A single phenylalanine supplies the only aromatic ring in a largely polar patch of strands and loops on our target, the ATP-binding protein of an ABC transporter from Paucilactobacillus.

The target sequence, which may be one domain of the protein: MAQVKLTQITKVVNGKILFEAPNLTAHTGEIVGIIGNNGAGKTTLMKIIANQDPDFDGQRLVQGSVVLVRQVNPLVDQSGGQTTITNIRTALAQHAAILILDEPTANLDEEHQDWLIGQLRHFAGLVLLISHDQHLLKQVATKIWSVSNHAYQQFDGGLTEFERLNNQNQASQFREYQR

The starting design, a 67-residue minibinder: DTFILTYNRKGKSFVKEVDEDQEPTTKPFEDGDLRVTFEVERDEDGDLNIYVEIDDDGDVRRYRVLQ

Predicted starting complex, target first:
């Protein structure tokens, strides 16, 4: 069984709040898409969950083993796609309760992206997925953690529904303004 | 299954490991003016309820950390 609960998390870098995460939850069987601008602290939040960054305030509950697969650095490994696949296969073989993937499709062709989608859909535990790849997220994410204006918010649904709700809210705000 | 509970504040870290299959225990941690207690209880349905109580030099706050 896998569980993550983050309560009143505050991360400060250089005297400034990088982000706050007041209430984030994730459980076995979910695939959480983590979205937001570069530099908003997405990788840092994953390191907090993986117990690799102790410099935060707040409460963290983690149930289950955690494996974090970092994005491959193309300046160090020119065969980045094959290295990415190997790292993911190695992580899957560990049978961790919680699998964290940081931009896993950055160096993957379409065939290997389809392979990854299949692996994630059949993963028995909890997946936390940082990605800007909207196709990947629409295919696999069941929950969204979105960071904007230094604050995380949770949406209990996939990316398609998240975008539809945002469009409805914008339309509703426009009609309310004109009344 | 085992839960790892962490409460971090003012550069101090308080960690408790809770075994879901065993009788829950409660033990306070003290470091300077902070006293931190992880309270682990089972409700009438047998589900775990976990709280953290923070006593900061007499300023006591209590948070629920497991749903």
């Amino acid at each position: 069984m896998a569980q993550v609960k983050l309560t009143q998390i505050t991360k400060v870098v250089n005297g400034k709040i990088l982000f706050e995460a007041p209430n984030l939850t994730a459980h076995t069987g979910e695939i959480v898409g983590i979205i937001g601008n570069n530099g908003a602290g997405k990788t840092t939040l994953m390191k907090i969950i993986a117990n690799q960054d102790p410099d935060f305030d707040g409460q963290r509950l983690v149930q289950g083993s955690v494996v974090l697969v970092r994005q491959v650095n193309p300046l160090v490994d020119q065969s980045g796609g094959q290295t990415t696949i190997t790292n993911i296969r190695t992580a899957l073989a560990q049978h961790a309760a919680i699998l964290i993937l940081d931009e896993p499709t950055a160096n993957l062709d379409e065939e290997h992206q389809d392979w990854l989608i299949g692996q994630l859909r059949h993963f028995a535990g909890l997946v936390l997925l940082i990605s800007h790849d909207q196709h990947l997220l629409k295919q696999v994410a069941t929950k969204i953690w979105s960071v904007s204006n230094h604050a995380y918010q949770q949406f209990d649904g996939g990316l398609t529904e998240f975008e539809r709700l945002n469009n409805q809210n914008q339309a509703s705000q426009f009609r309310e303004y004109q009344r | 299954d085992t839960f790892i509970l962490t409460y971090n504040r003012k550069g101090k870290s308080f960690v408790k490991e809770v075994d879901e299959d065993q009788e829950p225990t409660t033990k306070p941690f003290e470091d300077g003016d902070l006293r931190v207690t992880f309270e682990v209880e089972r409700d009438e349905d047998g589900d775990l309820n976990i709280y953290v109580e923070i006593d900061d030099d007499g300023d006591v706050r209590r948070y629920r950390v497991l749903q």

Every structure and binding outcome here is a computational estimate, and none has been measured. Each mutant is made from, and compared with, the best design so far, called the template.

Q: The starting binder has no reliably modelled position on the target, so we cannot say what its loop residue Asp1 or its first-strand residue Thr6 touches. What does p.Asp1Leu + p.Thr6Gly do?

A: Predicted binding is weaker, and both edits are dropped. The mutant has no reliable position either, so contacts explain nothing. Glycine tends to destabilize strands, which may contribute.

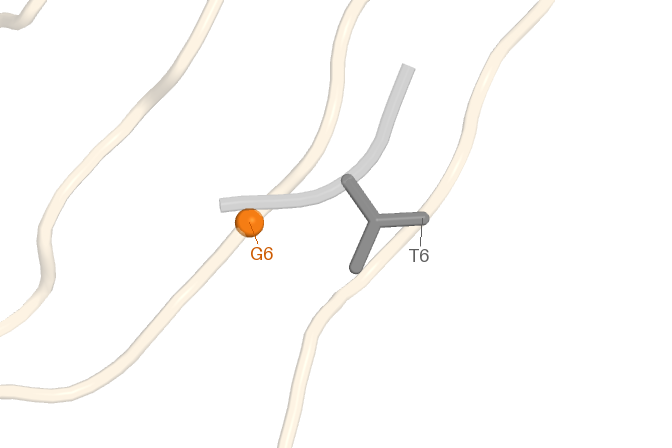
The binder's p.Thr6Gly edit; in the close-ups, old side chains are gray, new ones orange and any target residues blue. Here and below, any dashes link polar atoms that lie close in one sampled model; the text goes by what most predictions agree on, which may be fewer bonds.

Q: Thr2, in the binder's opening loop, likewise has no contacts we can assign. What follows from p.Thr2Pro?

A: The mutant is far more likely to bind, by the model, and becomes the template. It now settles into a defined position, although Pro2 only grazes target Val62, Gln63 and Gly64. Proline restricts its own backbone, so it may help by shaping the entry to the first strand.

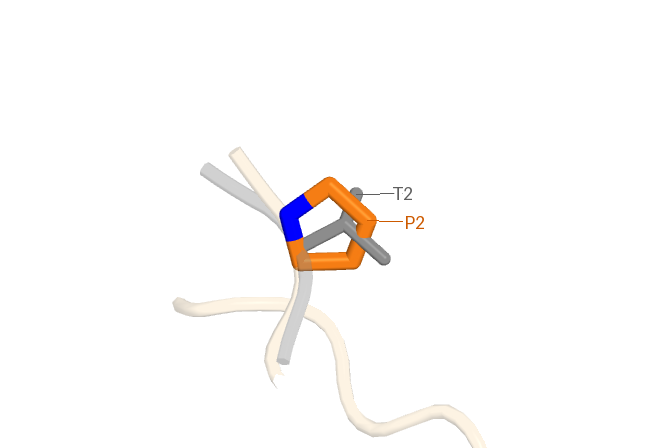
The p.Thr2Pro edit in the binder.

Q: Binder Tyr7, in the first strand, rests against target Gly58 and Gln59, and binder Val65, in the sixth, also meets that glutamine. How does p.Tyr7Phe + p.Val65Glu fare?

A: It is predicted to bind much more weakly, and the template stays. The mutant can no longer be placed with confidence. Partly burying a charge where valine sat is a plausible cost, but this pair alone cannot separate that from the loss of the tyrosine hydroxyl.

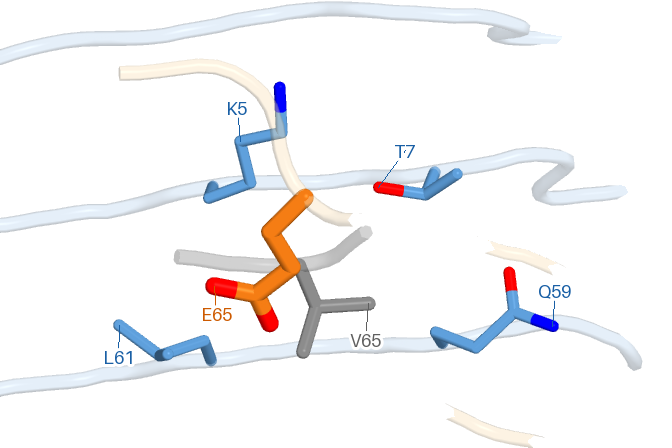
The p.Val65Glu edit with target Lys5, Thr7, Gln59 and Leu61.

Q: Binder Pro2 skims target residues 62 to 64, binder Ile50 in the fifth strand has no consistent target contact, and binder Val65 leans on target Gln59. What about p.Pro2His + p.Ile50Tyr + p.Val65Tyr?

A: Predicted binding is far weaker, and none of the edits is kept. No dependable arrangement of the complex emerges. Losing proline may loosen the backbone, or the larger rings may crowd the fold or the interface.

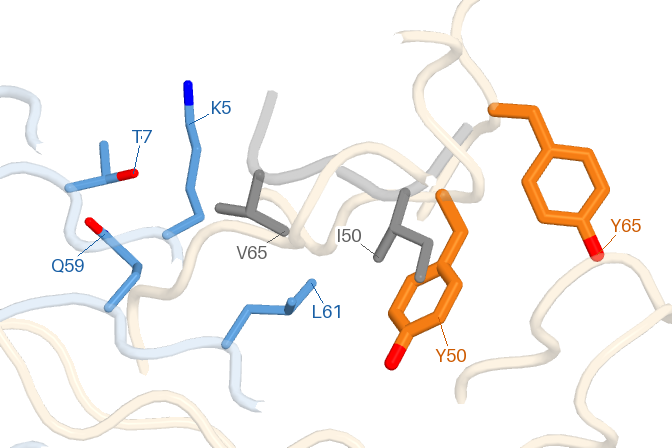
The p.Val65Tyr + p.Ile50Tyr edits with target Lys5, Thr7, Gln59 and Leu61.

Q: Binder Tyr7 covers target Gly58 and Gln59, while binder Tyr63, in the sixth strand, lies across target Thr7, Gln8 and Gln59. What happens with p.Tyr7Gln + p.Tyr63Gln?

A: This mutant is much less likely to bind, by the model, and is set aside. Its placement on the target becomes uncertain. Even polar side chains offer carbon atoms and flat amide faces for a ring to lie against, and flexible glutamine probably replaces one or both rings poorly.

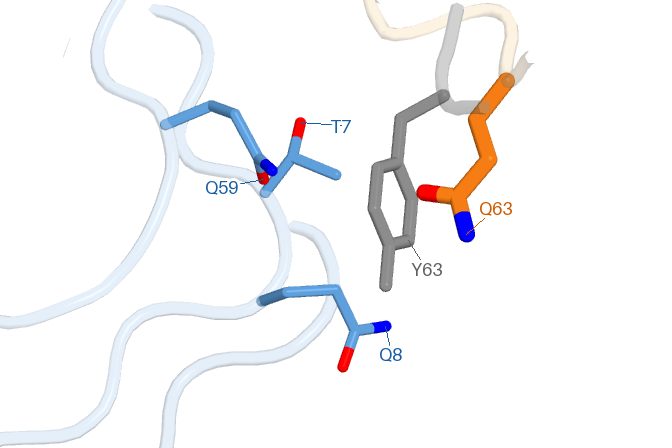
The p.Tyr63Gln edit with target Thr7, Gln8 and Gln59.

Q: In the binder's first strand, Phe3 sits against target Leu61 and Gln63, and Tyr7 against target Gly58 and Gln59. What if a hydroxyl moves between the rings, through p.Phe3Tyr + p.Tyr7Phe?

A: The mutant is predicted to bind more tightly, and both edits enter the template. Each ring keeps its partners, so the contacts do not explain the gain or assign it to either edit. Since Phe7 is acceptable here, binder Glu65 becomes the likelier cause of the earlier loss.

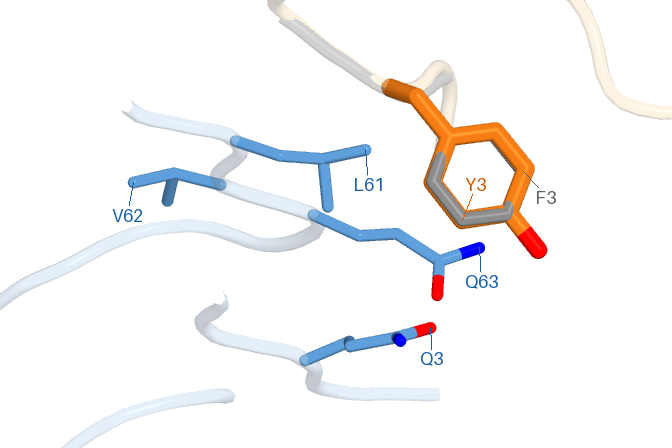
The p.Phe3Tyr edit with target Gln3, Leu61, Val62 and Gln63.

Q: Binder Asp1 hydrogen-bonds through its backbone to target Gln63 and touches target Gly64. The backbone of binder Lys10, in a loop, bonds to target Asp57, and binder Val65 meets target Gln59. What comes of p.Asp1Met + p.Lys10Arg + p.Val65Leu?

A: Predicted binding is stronger, and all three edits are carried forward. Met1 and Arg10 preserve the backbone bonds, and Leu65 still lies against target Gln59. Leucine may fill that space better, or arginine may suit the nearby aspartate, but such similar contacts single out no edit.

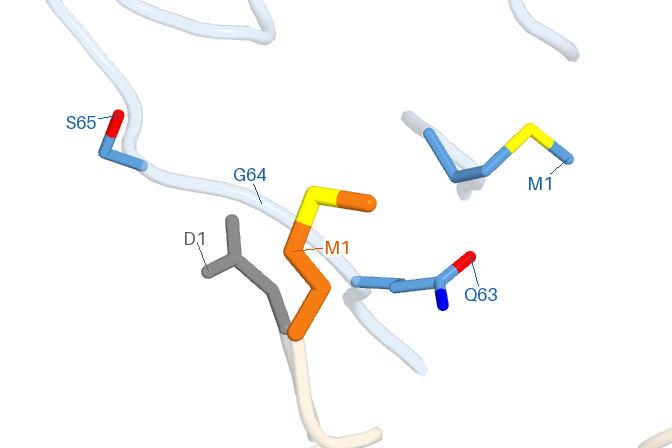
The p.Asp1Met edit with target Met1, Gln63, Gly64 and Ser65.

Q: Binder Pro2 brushes target residues 62 to 64, the binder's loop residue Glu20 hydrogen-bonds to target Gln63, and its sixth-strand Leu66 just reaches target Gln3 and Leu61. Where does p.Pro2Gln + p.Glu20Tyr + p.Leu66Ile lead?

A: It leads to far weaker predicted binding, so the template stands. Gln2 keeps the light contacts and Ile66 settles against target Gln3, but Tyr20 finds no lasting partner. Target Gln63 loses its hydrogen bonds to both binder Glu20 and the backbone of binder Met1, which probably accounts for part of the drop.

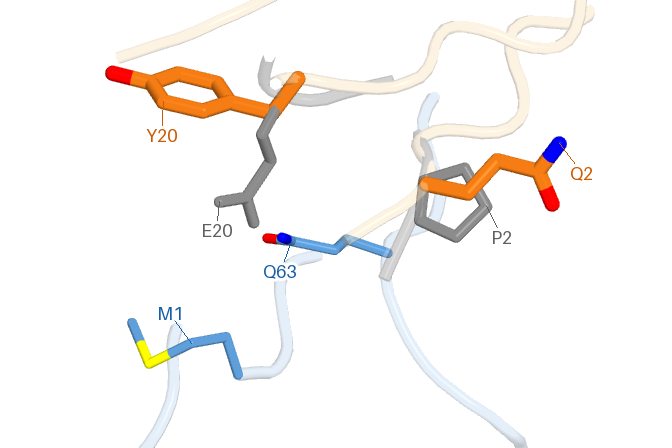
The p.Pro2Gln + p.Glu20Tyr edits with target Met1 and Gln63.

Q: Take binder Pro2 again, with its light contacts, along with binder Tyr3 on target Leu61 and Gln63, and the binder's sixth-strand Arg64, which grazes target Lys5 and Thr7. What does p.Pro2Gln + p.Tyr3Phe + p.Arg64Ala do?

A: The mutant is less likely to bind, by the model, and is not kept. The edited positions retain their contacts and binder Leu65 gains one with target Leu61, but binder Met1 loses its backbone bond to target Gln63. Both Gln2 mutants lose that bond, suggesting that proline helps hold the start of the chain in place.

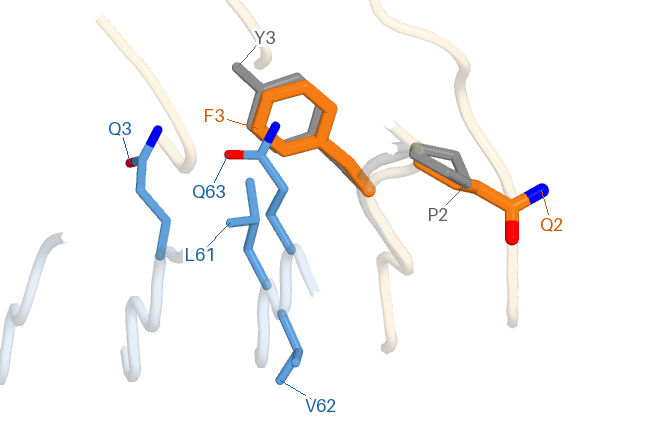
The p.Tyr3Phe + p.Pro2Gln edits with target Gln3, Leu61, Val62 and Gln63.

Q: Glu30, in the binder's third strand, has no regular partner on the target. What is the effect of reversing its charge with p.Glu30Lys?

A: Predicted binding is essentially unchanged, and the template keeps glutamate. Lys30 finds no partner either, so this charge probably matters little to the interface.

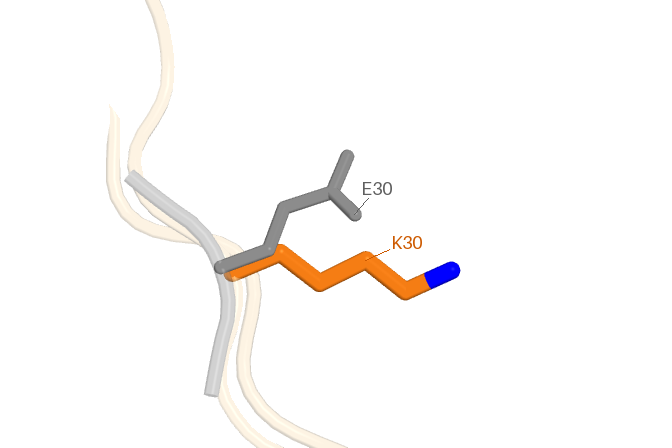
The p.Glu30Lys edit in the binder.

Q: Binder Leu5, in the first strand, presses against target Leu61. Binder Arg64 lightly touches target Lys5 and Thr7, and binder Leu66 skims target Gln3 and Leu61. How does p.Leu5Met + p.Arg64Met + p.Leu66Val turn out?

A: It is predicted to bind far more weakly and is discarded. The binder loses its defined position. All the new side chains are nonpolar, so greasiness alone seems insufficient. The fit around target Leu61 may depend on leucine's shape, though no edit is isolated here.

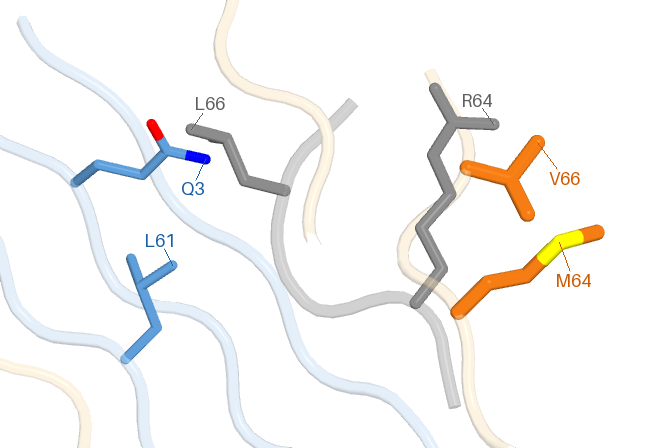
The p.Leu66Val + p.Arg64Met edits with target Gln3 and Leu61.

Q: Suppose binder Arg64, at the fringe of target Lys5 and Thr7, changes alone. What does p.Arg64Asp bring?

A: The mutant is about as likely to bind as the template, by the model, and arginine stays. The backbone of Asp64 hydrogen-bonds to target Lys5, while binder Leu66 gains a backbone bond to target Gln3 and closer contact with target Leu61. These additions leave the flat outcome unexplained, a reminder that more contacts need not improve a design.

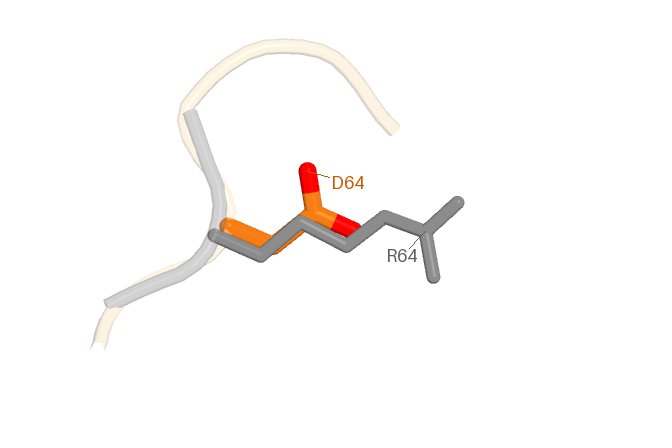
The p.Arg64Asp edit in the binder.

Q: Lys16, in the binder's second strand, makes no sustained contact with the target. What do we expect from p.Lys16Phe?

A: Predicted binding is stronger, and Phe16 joins the template. It makes no sustained target contact either, so the interface offers no direct explanation. Phenylalanine suits strands and may steady the binder's own sheet.

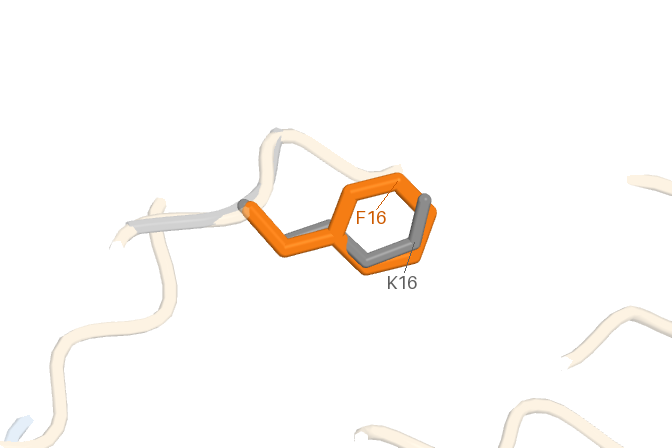
The p.Lys16Phe edit in the binder.

Q: Binder Leu5 lies against target Leu61. What happens with p.Leu5Glu alone?

A: The mutant is far less likely to bind, by the model, and leucine is retained. No trustworthy placement survives this single edit. A carboxylate here would presumably have to shed water against a hydrocarbon side chain that offers no hydrogen bond in return.

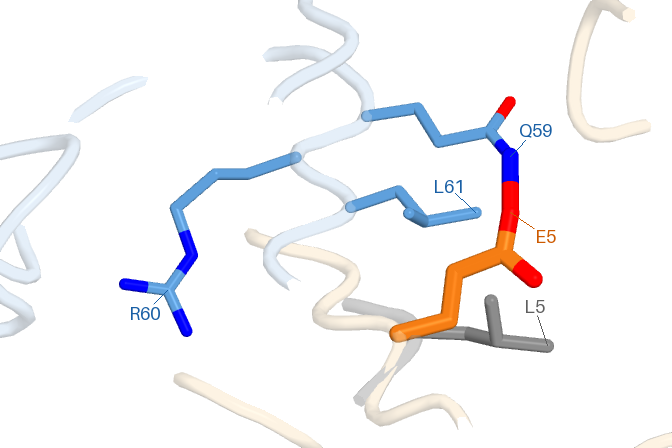
The p.Leu5Glu edit with target Gln59, Arg60 and Leu61.

Q: Ile54, in the binder's fifth strand, only just reaches target Gln59. What does shortening it with p.Ile54Ala do?

A: Predicted binding is about the same, and the template keeps isoleucine. Ala54 has no consistent target contact, and binder Phe7 no longer rests on target Gly58. Both contacts therefore appear dispensable in this setting.

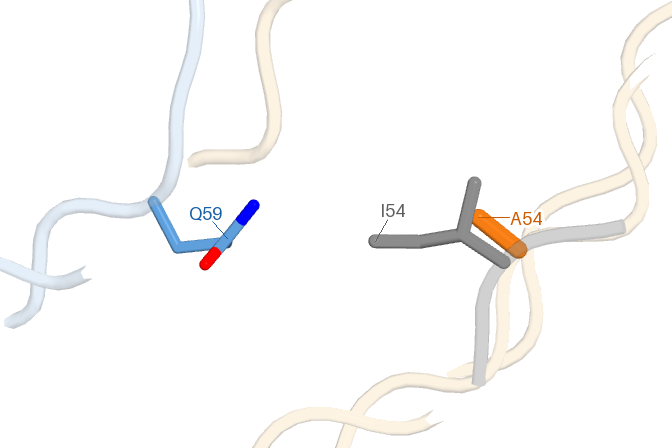
The p.Ile54Ala edit with target Gln59.

The best design overall is the template carrying p.Asp1Met + p.Thr2Pro + p.Phe3Tyr + p.Tyr7Phe + p.Lys10Arg + p.Lys16Phe + p.Val65Leu. It is predicted to bind far more tightly than the starting design, with a confidently modelled interface.

Its sequence: MPYILTFNRRGKSFVFEVDEDQEPTTKPFEDGDLRVTFEVERDEDGDLNIYVEIDDDGDVRRYRLLQ

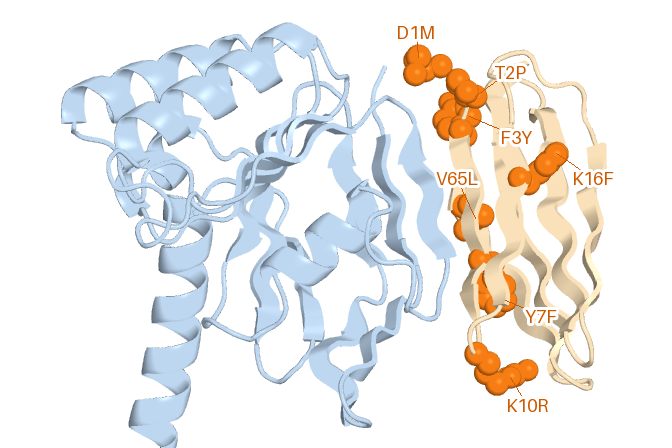
The whole final complex, with the target pale blue, the binder pale orange and side chains that differ from the start as orange spheres.

For this target, the predictions favor a binder that pairs a strand with the target's backbone. Binder Ile4, Thr6 and Asn8 form backbone-to-backbone hydrogen bonds with target Val62, Arg60 and Gly58, respectively. Binder Thr6 also uses its small polar side chain to engage target Arg60, while binder Asn8 bonds to the backbone of target Pro54 and lies against target Phe56, the site's lone aromatic residue. At one end, the backbone of binder Arg10 bonds to target Asp57. At the other, binder Glu20 and the backbone of binder Met1 hold target Gln63.

Around this pairing, the predictions favor proline at binder position 2, an aromatic ring at 3 and leucine at 5, the latter two covering target Leu61. They also favor rings at binder positions 7 and 63 and an aliphatic side chain at 65, all gathered around target Gln59, with phenylalanine at binder position 16 away from direct contact. They argue most clearly against glutamate at binder position 5. On the weaker evidence of combined edits, they also disfavor glutamate or tyrosine at 65, glutamines in place of the rings at 7 and 63, and the loss of the binder's Pro2 or Glu20.